Mutations in a nanobody designed against an Aerococcus christensenii acetyltransferase

The surface covered by the nanobody comprised helices, adjoining loops and part of a sheet on a GNAT-family acetyltransferase from Aerococcus christensenii. All structures and binding effects described here were predicted by computation, and none was measured in the laboratory.

Target sequence: MRINYSTDLTSSLYGDSLTIRQEVFVKEQGVPFSQEIESEEGCTYFVIYDRVFPCGTARTFPLTSSTLKLQRFAVLKAYRKQSVGQRLIKAILKSATKNGYQELVLDAQTHAIGFYKKFGFEVISEEFLDAGILHRRMRCVLSALPSTSND

Starting nanobody: QVQLQESGGGLVQTGGSLRLSCKASGRDFSRLLMAWSRQAPGKQREFVASIFPSGRYTYYSGSVKGRFTVSRDNAKETVYLQMNDLKPEDSAVYYCAAFILGAKRSSGKKSEYWGRGTQVTVSS

In silico complex, binder last:
């Protein structure tokens, strides 16, 4: 599997990211389309491919020079439980470290908290509602992560 | 500012076809993500289809996939919805929407605009 990224909203990669987001968030989860298509500018978009087929996506947005936010993390249903999400989150953590960020934050749906904990994320907020779904903010301090040698 | 004007709605029999048009004005059309949504009486507005600014990427709700086709003509600043094999459950007011993907977030202004809608009625 291959992971590419872009900041270009006219790119085919961005089109692939948006297609995955619509399938997962709008169709599967019932998020209103106009809420899903928000705050697109200024993000780096990541897509993981199985050969030529886009199967997972996320985007990052710098909150400060040292804090990066992860958003819109989604894996197509057919590709779940195949380490697609794990590969994607590991690549984003590596990219954030290489680009000099000190921490990565995200707002996790409550059912996904256990997944993110495996990668060094810790809960740092109480529960809150966003788009009708319960969330908690999580943070990963990048300097505290051991280097992984797999893949 | 974007203004949207839908046209092409009307009465059609089950199994029939209809083509909706949406003329956009006021902003660079080539930067707009265009979408169609619909609202039947007593129901929430639901997503129908979207089309990327380049026209290369389209997405459809499951209820219309294979029957509806979204397209755009950037020179005419118009998006279309071709509706084939129409069913009574397709009866709704159809709304055109425009989304400005590169709009600055700090402005506080909306990056989305909606038309007034056009009625589609499919008789059984």
């Amino acid at each position: 599997m291959r992971i590419n990224y872009s900041t270009d909203l006219t790119s085919s990669l961005y089109g692939d990211s948006l297609t995955i987001r619509q399938e997962v968030f709008v169709k599967e989860q019932g998020v209103p389309f106009s809420q899903e298509i928000e705050s697109e500018e200024g993000c780096t978009y990541f897509v993981i491919y199985d050969r030529v087929f886009p199967c997972g996506t996320a985007r990052t947005f710098p909150l400060t020079s040292s804090t990066l936010k992860l958003q819109r993390f989604a894996v197509l249903k057919a590709y779940r439980k195949q380490s697609v999400g794990q590969r994607l989150i590991k690549a984003i953590l590596k990219s954030a470290t290489k680009n000099g960020y000190q921490e990565l934050v995200l707002d996790a749906q409550t059912h996904a908290i256990g997944f993110y904990k495996k990668f060094g994320f810790e809960v740092i907020s109480e529960e809150f509602l966003d788009a009708g779904i319960l969330h908690r903010r999580m943070r990963c301090v990048l300097s505290a992560l051991p280097s992984t040698s797999n893949d | 500012q974007v203004q949207l004007q839908e046209s092409g709605g009307g009465l059609v029999q089950t199994g029939g076809s209809l083509r909706l048009s949406c003329k956009a004005s006021g902003r660079d059309f080539s930067r707009l993500l265009m979408a169609w949504s619909r609202q039947a009486p007593g129901k929430q507005r639901e997503f129908v289809a979207s089309i990327f600014p380049s026209g290369r990427y389209t997405y459809y709700s499951g209820s219309v996939k294979g029957r509806f086709t979204v397209s755009r003509d950037n020179a005419k600043e118009t998006v279309y919805l071709q509706m084939n094999d129409l069913k009574p459950e397709d009866s709704a007011v159809y709304y055109c929407a425009a989304f400005i993907l590169g709009a600055k977030r700090s402005s506080g202004k909306k990056s989305e605009y909606w038309g007034r809608g056009t009625q589609v009625t499919v008789s059984s």

Residues were numbered sequentially along each chain, without an antibody numbering scheme. At the start, the binder's Leu33, Ala35, Phe47, Ser50 and Phe99 surrounded target Phe33. CDR2 lay along the target helix bearing Ser12 to Glu23, and CDR3 reached the loop around target Ser39. Each mutant was made from, and compared with, the best design up to that point, called the incumbent.

The predicted outcome of Y57W, in CDR2, was a loss of target engagement. Tyr57 had rested on target Ser12 and Gly15 and hydrogen-bonded to the Ser12 backbone. The mutant could not be placed on the target with confidence, so tryptophan's greater bulk and missing hydroxyl were only possible explanations.

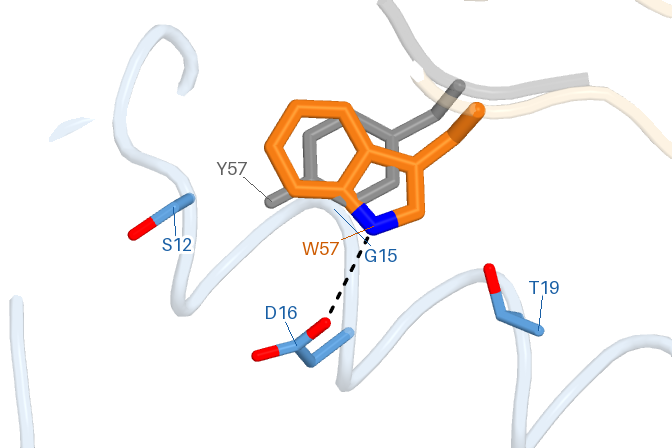
Y57W beside target Ser12, Gly15, Asp16 and Thr19, with the old side chain in gray, the new one in orange and target residues in blue. Here and below, any dashes link polar atoms that lie close in one sampled model; the text counts only contacts that most of the models share.

For R105S, in CDR3, predicted binding was lower. Arg105 had hydrogen-bonded to target Ser39 and to the backbones of Ser39 and Glu41. No reliable pose emerged, but serine was probably too short to make the same bonds.

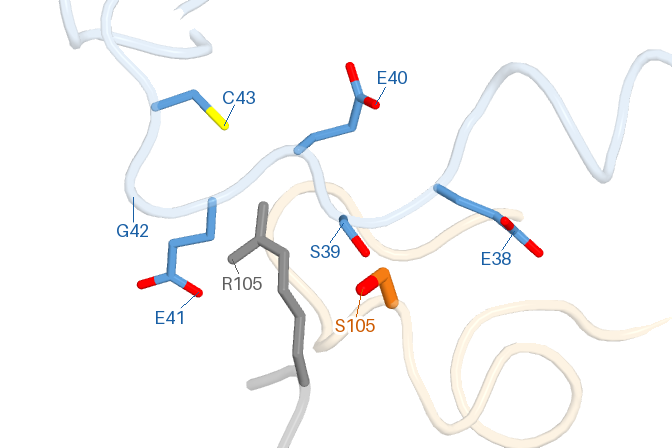
R105S laid onto the earlier design's pose, near target Glu38 to Cys43.

There was reason to expect that Y57S weakened binding. This mutant also lacked a trustworthy pose. Serine kept a hydroxyl but not the ring that had covered target Gly15, suggesting that a hydroxyl alone was insufficient.

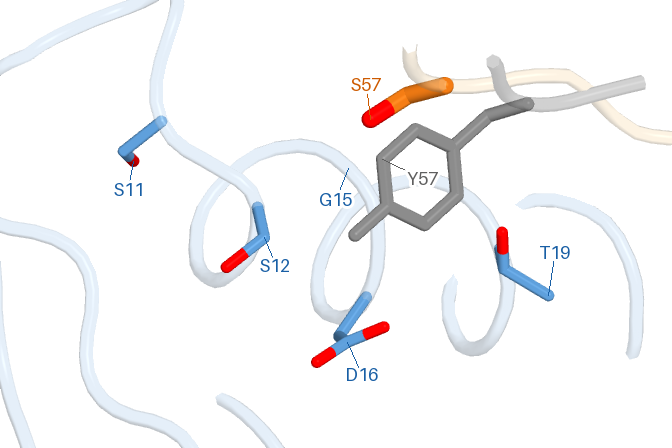
Y57S beside target Ser11, Ser12, Gly15, Asp16 and Thr19.

R105I brought a loss in modelled engagement, and its placement was uncertain. Isoleucine's side chain could not donate the hydrogen bonds that arginine had offered the acidic target loop. The starting design remained the incumbent.

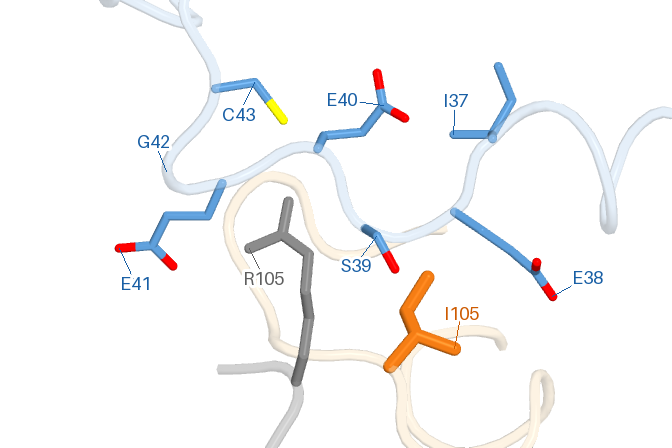
R105I laid onto the earlier design's pose, near target Ile37 to Cys43.

For A103N, in CDR3, computed binding was higher, and the mutant became the incumbent. Alanine and asparagine both only grazed target Glu41. A polar amide may have suited these charged surroundings, but the contacts did not explain the gain.

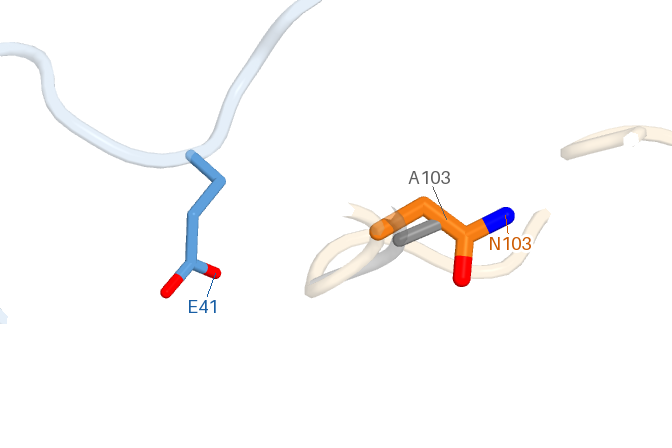
A103N beside target Glu41.

G102F, at the neighbouring position, was expected to make binding much stronger and was carried forward. Glycine had only brushed target Leu9 and Glu41, whereas phenylalanine packed against Leu9 and Thr10. The ring probably buried nonpolar surface that glycine, lacking a side chain, had left open.

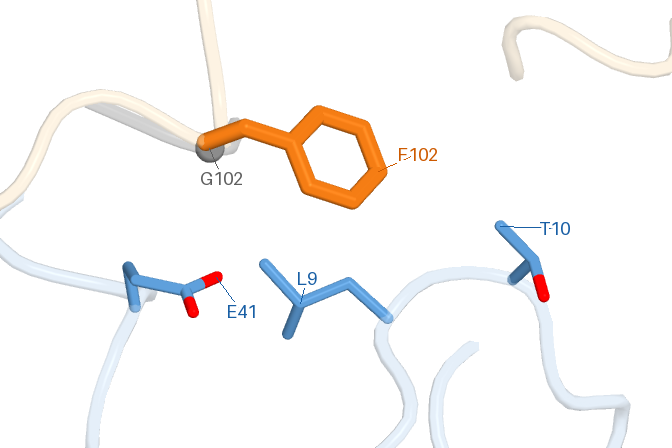
G102F beside target Leu9, Thr10 and Glu41.

The predicted result of S50T, in CDR2, was poorer engagement. Like serine, threonine hydrogen-bonded to target Gln22 and touched target Phe33. Binder Arg105 gained a hydrogen bond to Ser39, but binder Leu33 lost contact with Phe33, suggesting that the added methyl group disturbed the fit around that ring. Ser50 was retained.

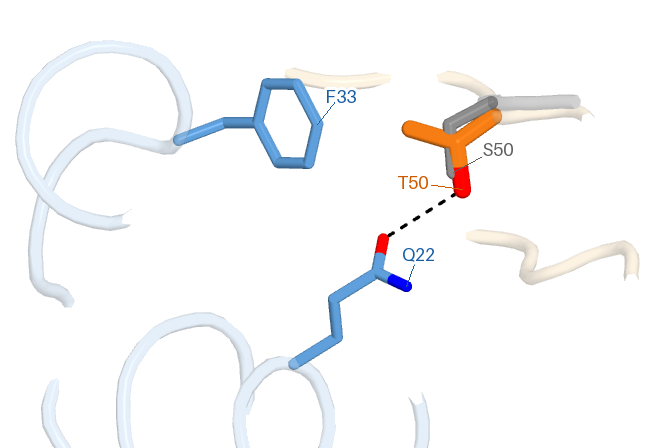
S50T beside target Gln22 and Phe33.

For R105F, modelled binding was far lower. In this incumbent Arg105 lay against target Phe61, while the substituted phenylalanine found no lasting contact. Binder Phe102 also left Leu9 and Thr10 for Glu41, so the mutation may have displaced CDR3 from its nonpolar patch.

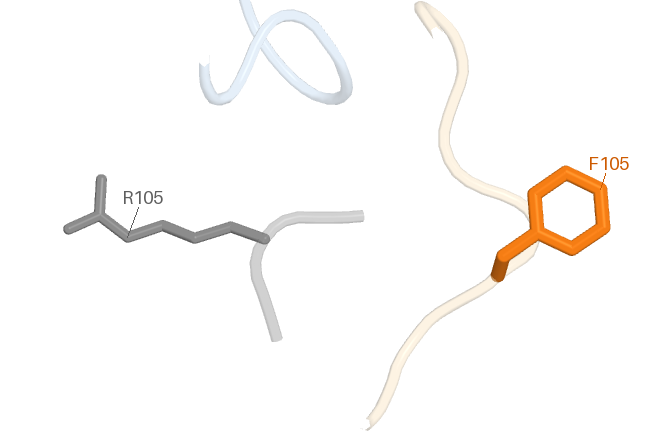
R105F with the old binder laid onto the new pose, and no target residue near enough to be drawn.

The computations gave reason to expect that S106G, in CDR3, strengthened binding, and it joined the incumbent. Neither residue touched the target consistently. Glycine may have eased the loop's backbone geometry, although the contacts offered no explanation.

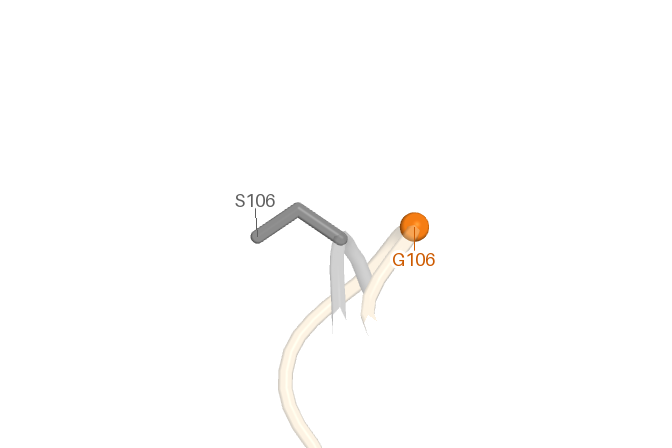
S106G, with no target residue near enough to be drawn.

The computed outcome of P53W, in CDR2, was a loss. Proline had made no persistent contact, and tryptophan reached target Leu9, Thr10 and Tyr14, but binder Phe99 lost its contact with target Ile37. The added bulk, or the removal of proline's rigidity, may have shifted the binder enough to outweigh the new packing.

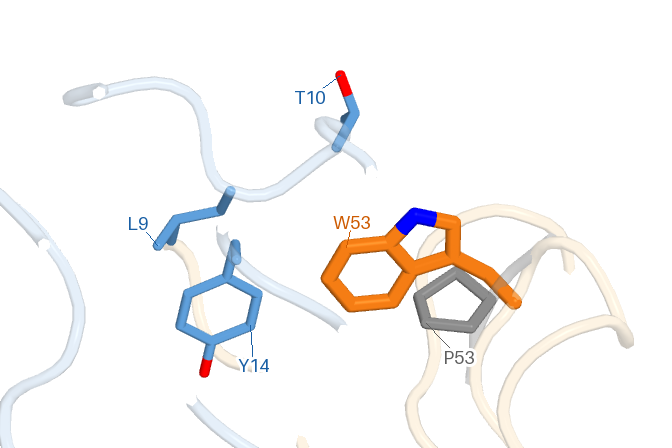
P53W beside target Leu9, Thr10 and Tyr14.

For Y57P, predicted binding was lower. In the incumbent, Tyr57 packed against target Ser12, Gly15 and Asp16 and hydrogen-bonded to Asp16 and the Ser12 backbone. Proline kept only the Gly15 contact, although binder Leu33 gained one with target Leu18. Together with the tryptophan and serine mutants, this suggested that the site needed both tyrosine's ring and its hydroxyl.

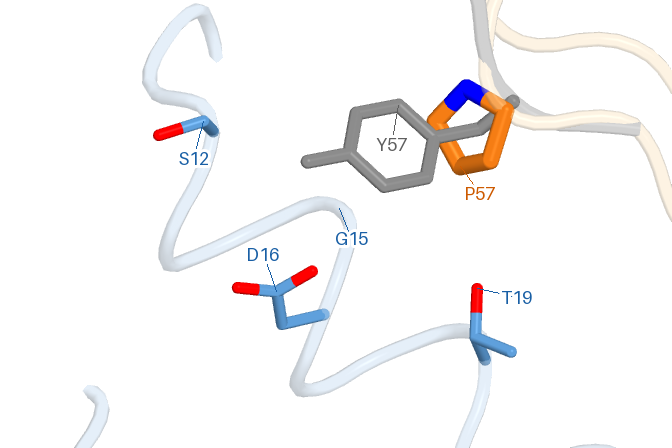
Y57P beside target Ser12, Gly15, Asp16 and Thr19.

F52L, also in CDR2, was expected to strengthen binding and was adopted. Phenylalanine had touched target Tyr14, Gly15 and Leu18, and leucine kept Tyr14 and Leu18. The smaller hydrophobic side chain may have fitted the helix more comfortably, though the contacts alone did not account for the improvement.

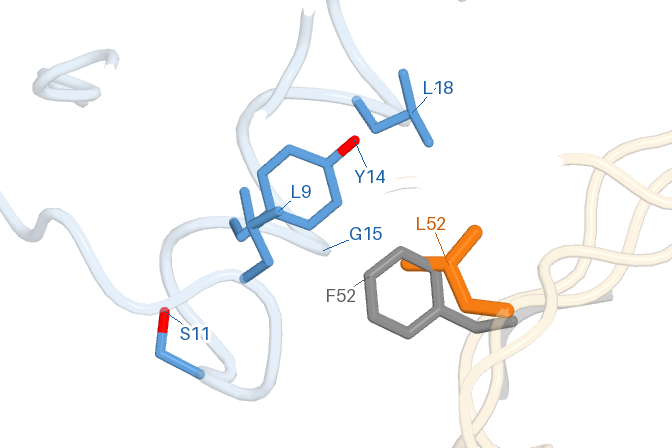
F52L beside target Leu9, Ser11, Tyr14, Gly15 and Leu18.

Y59M, further along CDR2, produced a large loss in predicted engagement. Tyr59 had packed against target Gln22 and Glu23 and hydrogen-bonded to Glu23. Methionine touched Gln22 and Lys27 but had no hydroxyl to offer the glutamate, and binder Leu52 lost contact with Tyr14. Tyrosine therefore appeared to help anchor CDR2 on the helix.

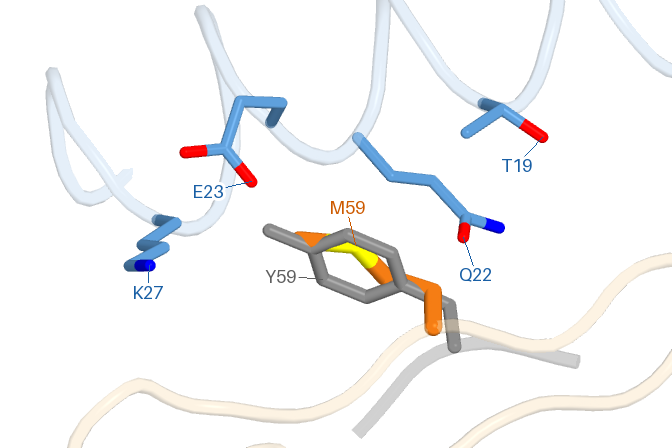
Y59M beside target Thr19, Gln22, Glu23 and Lys27.

For R105Q, computed binding was lower. Arg105 now lay against target Ser39 and Phe61 and hydrogen-bonded to the Ser39 backbone, close to the like-charged target Arg59. Glutamine kept the packing and removed that charge pairing, but exchanged the backbone bond for one to Gln71. Binder Phe102, Asn103 and Lys104 also gained contacts with Glu41. Arginine's reach and its charge near the acidic loop may have mattered more than these additions.

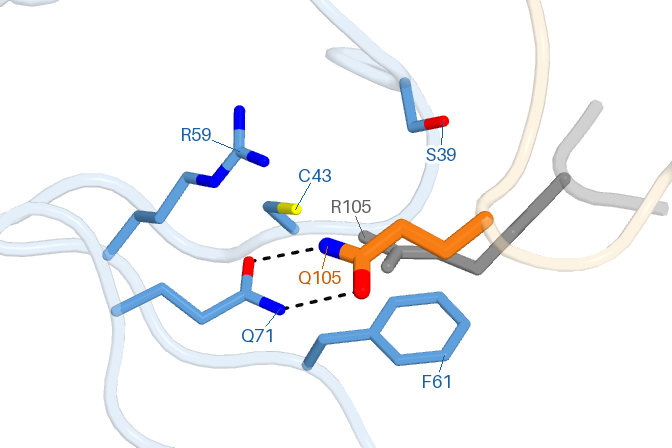
R105Q beside target Ser39, Cys43, Arg59, Phe61 and Gln71.

R105F, retested on the current incumbent, was again expected to make binding much weaker. Phenylalanine only skimmed target Ser39, losing arginine's hydrogen bond and Phe61 contact. The backbone of binder Asn103 gained a hydrogen bond to Glu41, but binder Tyr57 lost its bond to Asp16. A rigid, nonpolar ring seemed a poor substitute for a long, flexible hydrogen-bond donor.

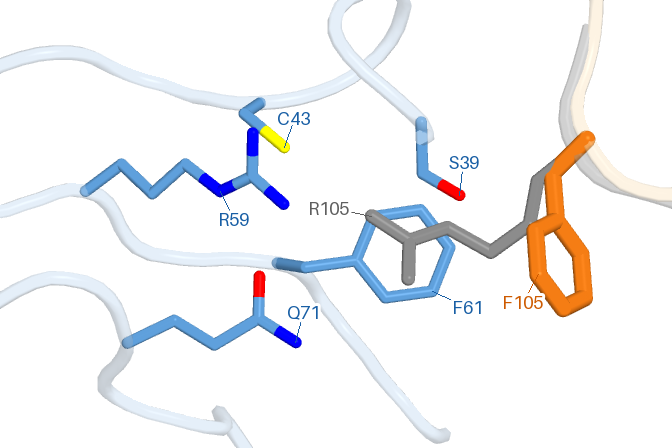
R105F beside target Ser39, Cys43, Arg59, Phe61 and Gln71.

The best design overall combined A103N, G102F, S106G and F52L. Its predicted binding was far better than that of the starting nanobody, and its interface was modelled with confidence.

Final nanobody: QVQLQESGGGLVQTGGSLRLSCKASGRDFSRLLMAWSRQAPGKQREFVASILPSGRYTYYSGSVKGRFTVSRDNAKETVYLQMNDLKPEDSAVYYCAAFILFNKRGSGKKSEYWGRGTQVTVSS

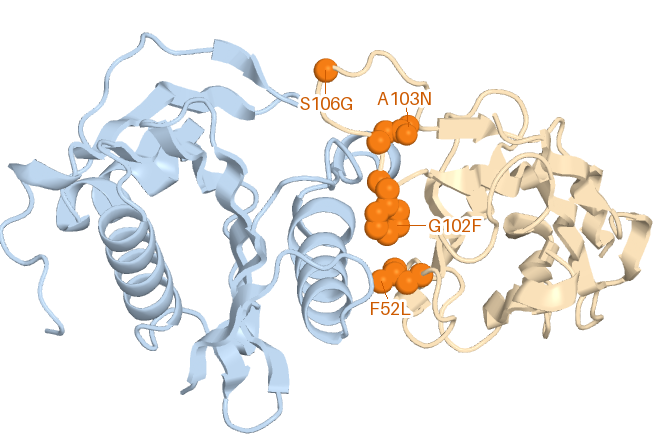
The final complex, with the target in pale blue, the binder in pale orange and side chains that differ from the start as orange spheres.

The predictions favored a binder that enclosed target Phe33 with Leu33, Ala35, Phe47 and Phe99, with a small serine at position 50 bonding to target Gln22. Of these, only position 50 was varied. Along the helix, they favored tyrosines at 57 and 59, bonding to target Ser12, Asp16 and Glu23, and leucine at 52 against target Tyr14 and Leu18. In CDR3, where Leu101 made a backbone hydrogen bond with target Glu41, they favored phenylalanine at 102 against target Leu9 and arginine at 105 beside target Ser39. Asparagine at 103 and glycine at 106 were also preferred, for unclear reasons. They disfavored threonine at 50, tryptophan at 53, and every tested replacement of Tyr57, Tyr59 or Arg105, most strongly methionine at 59 and phenylalanine at 105.